Target, a Roadblock/LAMTOR2 domain-containing protein: MAQVTSIANEEIETLLSRLQTKQTVQSVLVLERQTGSIIRSSGSIASRSNEDLVTEYAGMVWNFLKSAEDLVNGMNEDDALKLLRVRTKMHELCIVPDPKFLLIVIHDTPQA

Starting minibinder: NSFFNFDLESEKERELAWQAFYELAEEIPEAAEKGIDTPEYQELKAEIVELMEMLAEAEEKANQQ

A model of the two together, with the target as the first chain:
């Protein structure tokens, strides 16, 4: 217990330091591809006060991805969506599809 | 691969592994900006996907016990 706790604290401190270096990243979401259920979330979106919002957000992204894949497949049946980026005034969603999972990285919109 | 030294049967170590996963995932936007056909992006994505699969499977097995 204590030995694992000591290792855990050191690893967490290392990860937090790297997160501070990547301060433009707001959140990471991992969804199960078939259901859109949230497997894991991290960052500001993982705040306990945002639980209902996170669930709604995930569902909207999951449904939007289906439409984007339909577009890509509709243009060419042999094609596949590899990356979906949604850039807004405030944020960018970087959405990486996978057969089993859906990775969503939310970060500040890059300054031009 | 061998750089993942976590005992995934341990709930606490699974949490540490998820934190390492988030760190890797945070590199995706910058790597993708350079190009998704690059070896750098493809290798990063492959590692992230492999880690997601390992962690999801380990959590599923833990829940079955």

All structures and outcomes here are computed, not measured, with each effect drawn from comparing predicted interfaces.

## Round 1

Q: Binder W18 rests on target I39 and R40, A25 touches target L103, and E33 pairs with target R85 and R87. What does W18D+A25V+E33Y do?

A: Predicted binding is far weaker, with no reliable placement of the binder. Replacing a broad ring with a small acid may be costly, though any of the three mutations could be responsible.

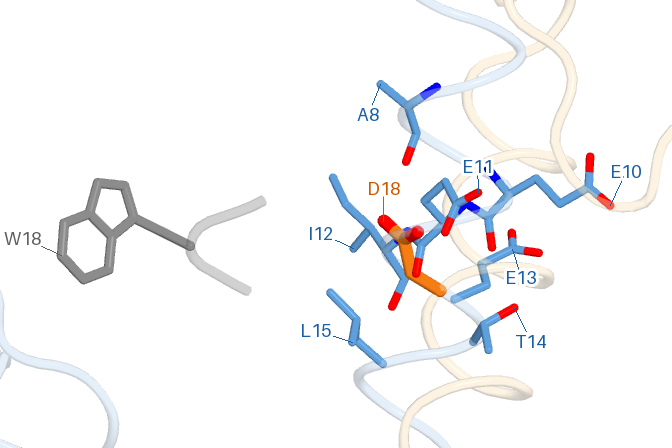
W18D overlaid on the earlier pose near target A8, I12 and L15, with the old side chain gray, the new orange and target residues blue. The close-ups each come from a single predicted structure, whose polar contacts are dashed; the text follows the consensus of the predictions, so the two can differ.

## Round 2

Q: Binder F21 contacts target V30 and L103, while A32 meets target L83. Binder P29 lies against target V105 and H107, its backbone hydrogen-bonding to R85. How does F21M+P29L+A32D fare?

A: It is predicted to be severely damaging. The pose becomes uncertain, perhaps because nonpolar contacts are reshaped and a charge lands beside leucine.

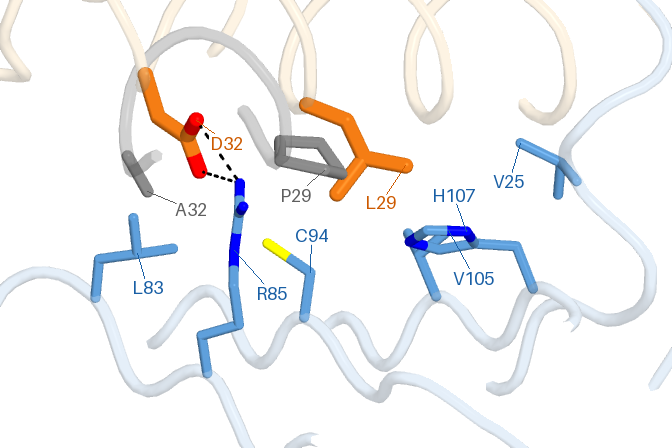
P29L and A32D with target L83, R85, V105 and H107.

## Round 3

Q: Binder A20 grazes target L15, loop residue I36 touches target K82 and L83, and E59 forms a salt bridge with target R40. What follows from A20M+I36Y+E59W?

A: Predicted binding is weaker. Y36 keeps only target K82, while M20 and W59 find no stable partner. The lost contacts probably outweigh a new hydrogen bond from binder Y22 to target R40.

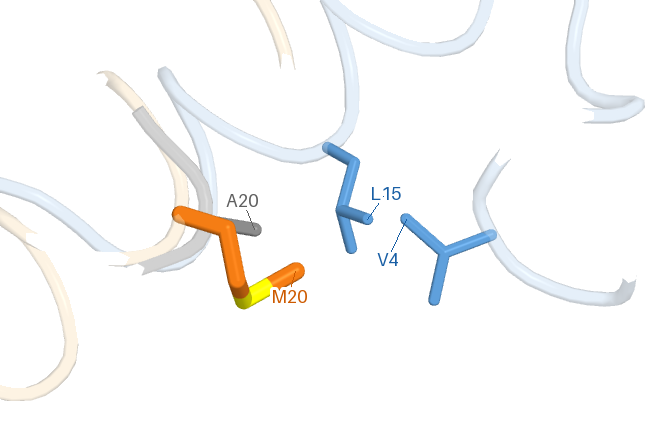
A20M with target V4 and L15.

## Round 4

Q: Binder W18 covers target I39 and R40, while E33 pairs with target R85 and R87, and E59 with R40. What about W18F+E33Q+E59F?

A: Binding is predicted to be much weaker, and no dependable pose emerges. Removing two acids that face arginines is one plausible cause, and the smaller ring is another.

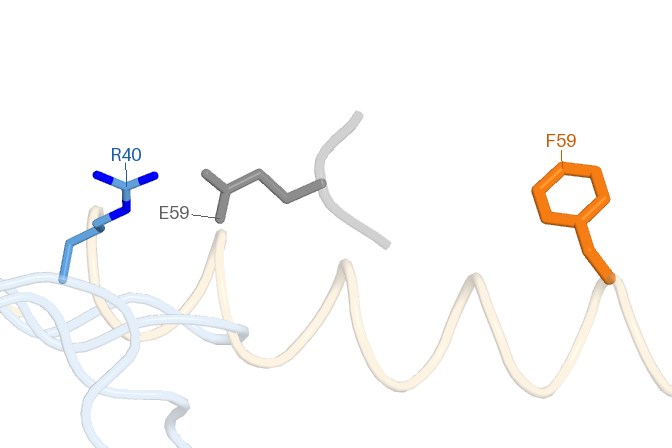
E59F overlaid on the earlier pose beside target R40.

## Round 5

Q: Binder A25 sits against target L103, which I48 brushes, and binder E53 touches target F101. What is the effect of A25L+I48E+E53K?

A: The prediction is heavy damage, with no trustworthy pose. Leucine may crowd a tight space, and glutamate probably suits this hydrophobic patch poorly.

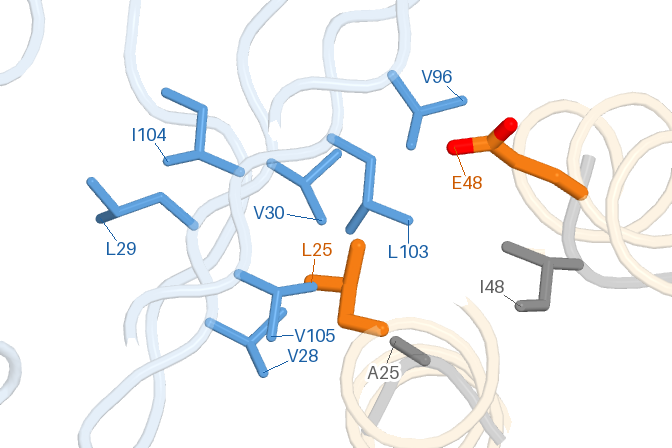
A25L and I48E overlaid on the earlier pose near target V28, V96 and L103.

## Round 6

Q: Binder E23 touches target L15 and pairs with R18, P29 meets target R85, V105 and H107, and E53 contacts target F101. How does E23W+P29Y+E53D compare?

A: Predicted binding is far weaker, and the binder's position is unresolved. As in round 2, a bulkier residue replaces proline, suggesting limited room there.

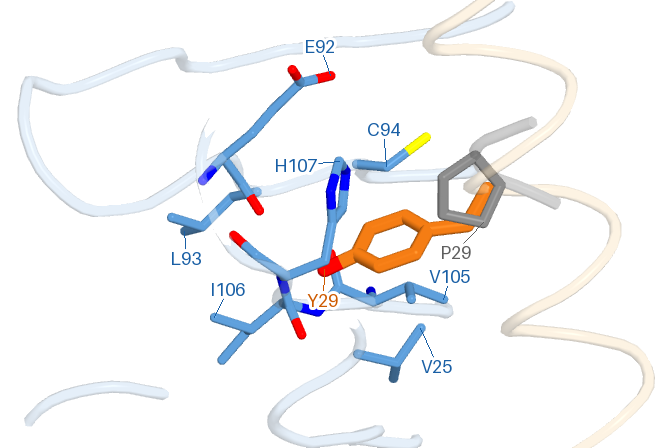
P29Y overlaid on the earlier pose near target C94, V105 and H107.

## Round 7

Q: Binder L16 touches target A8 and I12, and A20 skims target L15. Binder Y22 lies on target V28, R40 and S42, hydrogen-bonding to the S41 backbone. What does L16A+A20K+Y22M do?

A: It is predicted to be tolerated, leaving the running best unchanged. A16 and K20 make no lasting contact, but M22 retains target V28 and S42. The pose shifts and binder I48 settles against target L103, possibly offsetting the losses.

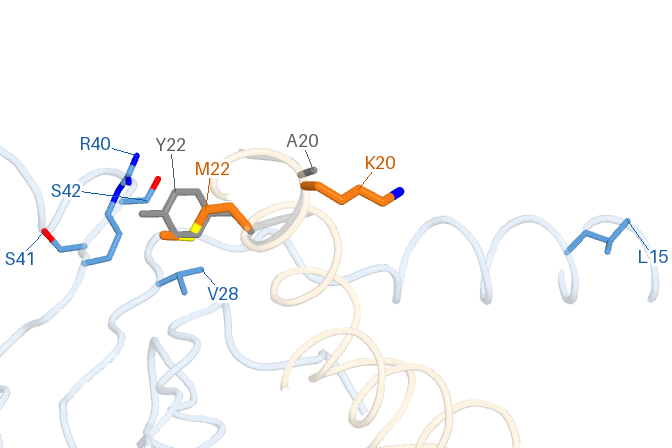
Y22M and A20K with target L15, V28, R40, S41 and S42.

## Round 8

Q: Binder W18 contacts target I39 and R40, T38 has no consistent partner, and K45 leans on target V96. What comes of W18F+T38S+K45A?

A: The set is predicted to be highly damaging, with no credible pose. Every variant replacing W18 has fared this way, so its large ring may matter, although none isolates it.

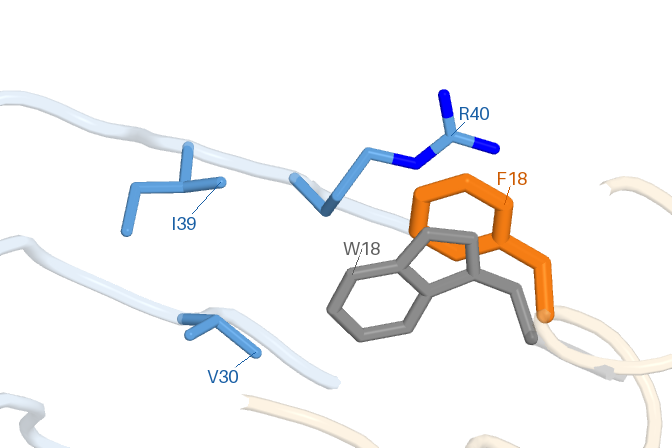
W18F with target V30, I39 and R40.

## Round 9

Q: Binder K12 has no regular contact, E26 touches target V25, and D37 grazes target K82. How does K12L+E26G+D37V fare?

A: Predicted binding is much weaker, leaving no reliable contacts to interpret. Glycine may destabilize the first helix while giving up side-chain packing.

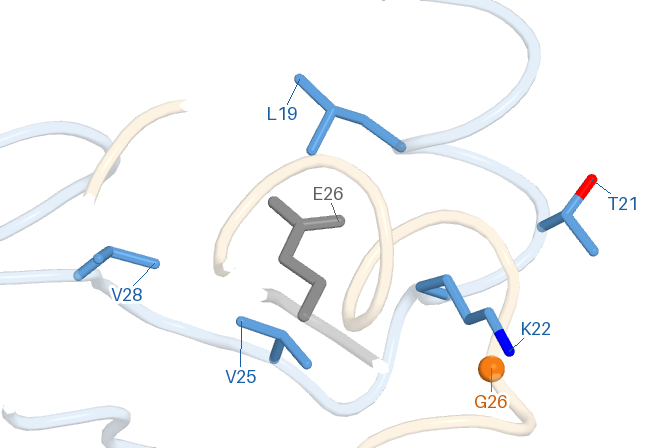
E26G overlaid on the earlier pose near target K22 and V25.

## Round 10

Q: Binder Y22 meets target V28 and R40 through S42, E33 pairs with target R85 and R87, and M52 touches target V30 and F101. What does Y22F+E33D+M52F do?

A: Predicted binding is far stronger, and this replaces the starting design as the running best. In a shifted pose, F22 loses the hydroxyl's hydrogen bond but reaches target V30, F52 adds target I39, and D33 keeps the R85 bridge. Binder I48 and V49 also close against target F101. Fuller coverage of the hydrophobic strands probably helps, though no single mutation can be credited.

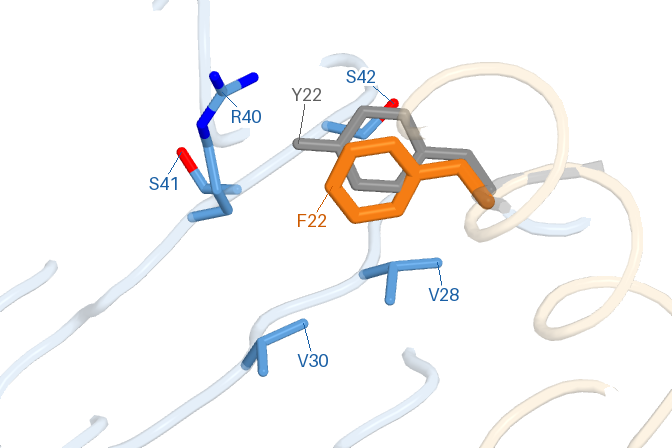
Y22F with target V28, V30, R40, S41 and S42.

## Round 11

Q: Binder S10 lacks a stable partner, E26 touches target V25, and E53 now pairs with target K100. What about S10T+E26A+E53N?

A: It is predicted to be advantageous, and all three mutations carry forward. T10 stays free, N53 brushes target K100, and A26 contacts target K22 and V25, while binder E30 regains a salt bridge to K22. Unlike glycine, alanine may offer a compact fit while supporting the helix.

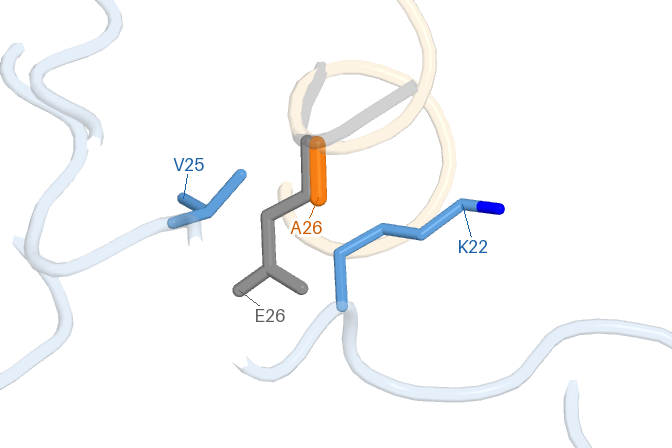
E26A with target K22 and V25, the old binder overlaid on the new pose.

## Round 12

Q: Binder F22 lies across target V28 and R40 through S42, while E30 and D33 pair with target K22 and R85, respectively. How does F22L+E30T+D33E compare?

A: Binding is predicted to weaken. L22 loses target S42, T30 touches K22 without a charge pair, and E33 only grazes R85. Two lost salt bridges and reduced packing are the likely causes.

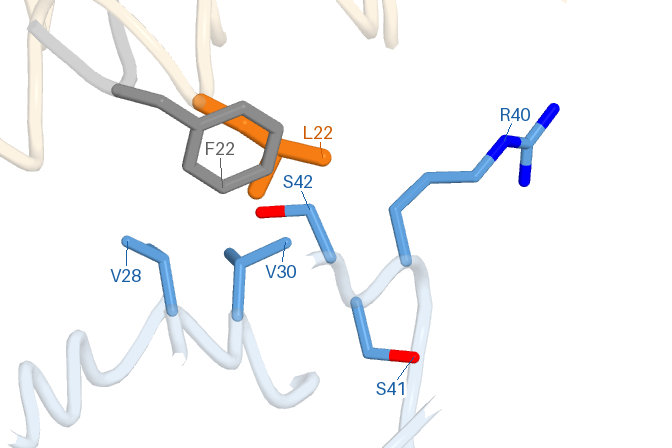
F22L with target V28, V30, R40, S41 and S42.

## Round 13

Q: Binder E9 and K12 have no persistent contacts, while A20 now touches target L15 and L16. What follows from E9D+K12E+A20K?

A: Predicted binding is essentially unchanged, so the running best stays. None of the new residues engages the target consistently, suggesting that binder A20's contacts contribute little.

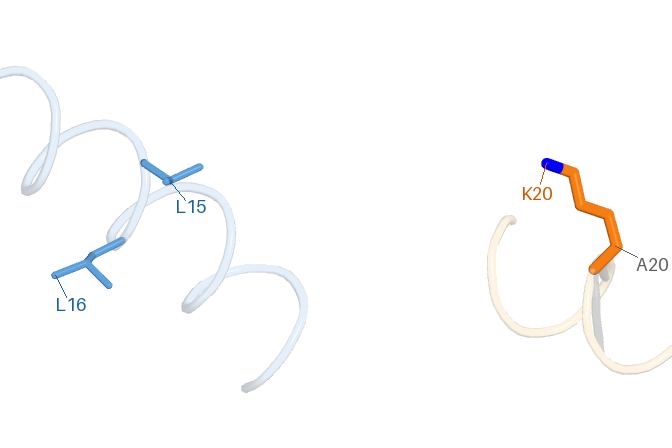
A20K with target L15 and L16.

## Round 14

Q: Binder K12 has no fixed partner, E23 now rests on target L19, and E30 pairs with target K22. What does K12E+E23R+E30D do?

A: Stronger predicted binding makes this the running best. R23 hydrogen-bonds to the backbone of target L16 and L19 and lies against both, plus T21. D30 preserves the K22 bridge, and E12 skims target N9. Arginine's reach and hydrogen-bond donors plausibly help, but its effect is not isolated.

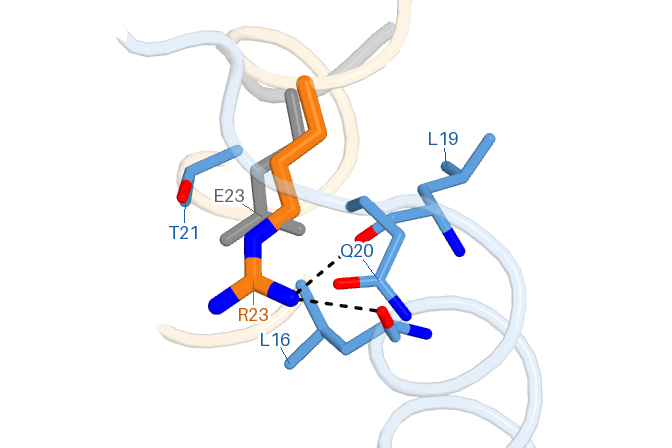
E23R with target L16, L19, Q20 and T21.

## Round 15

Q: Binder E12 brushes target N9, binder E13 touches target I12, and binder E15 pairs with target R40. How does E12L+E13F+E15D fare?

A: The combination is predicted to be damaging. F13 moves onto target T5 and N9, while L12 and D15 hold no stable contact. Aspartate is probably too short to reach R40 from here.

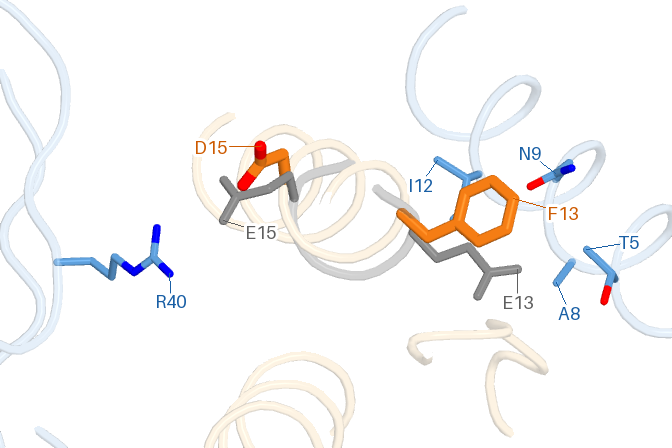
E13F and E15D with target T5, N9, I12 and R40.

## Round 16

Q: Binder N5 grazes target E11, F21 contacts target V30 and L103, and E59 pairs with target R40. What comes of N5M+F21M+E59Y?

A: Predicted binding is weaker. M5 has no lasting partner, M21 trades target L103 for F101, and Y59 only skims R40. The missing salt bridge and the loss of the ring over L103 may both contribute.

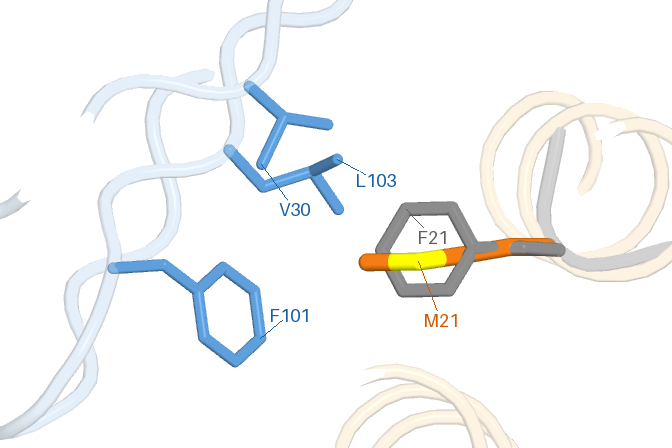
F21M with target V30, F101 and L103.

## What the predictions favor

The overall best comes from round 14 and is predicted to bind far more strongly than the start. It carries S10T+K12E+Y22F+E23R+E26A+E30D+E33D+M52F+E53N.

Its sequence: NSFFNFDLETEEERELAWQAFFRLAAEIPDAADKGIDTPEYQELKAEIVELFNMLAEAEEKANQQ

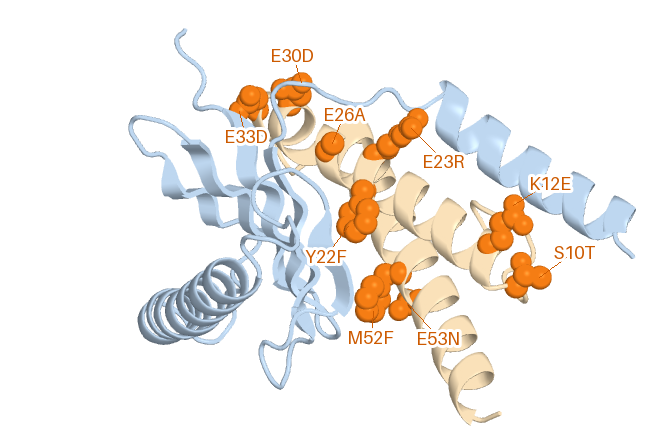
The final complex, with the target pale blue, the binder pale orange and side chains that differ from the start as orange spheres.

Because mutations come in groups, preferences at single positions are inferences. The predictions favor an aromatic core of binder W18, F21, F22 and F52 over target strand residues V28, V30, I39, F101 and L103, with compact residues at binder A25, A26 and P29. Around this core they favor acids facing the target's basic residues: binder E15 and E59 for R40, D30 for K22, and D33 for R85. Binder R23 adds a long hydrogen-bond donor where a target helix ends, while binder position 20 appears more forgiving.

The predictions disfavor sets that replace binder W18 or F21, enlarge positions 25 or 29, put glycine at 26, or place acids at 32 or 48 beside target leucines. They also disfavor breaking the salt bridges to target R40, K22 and R85, where an acid's length appears to matter along with its charge.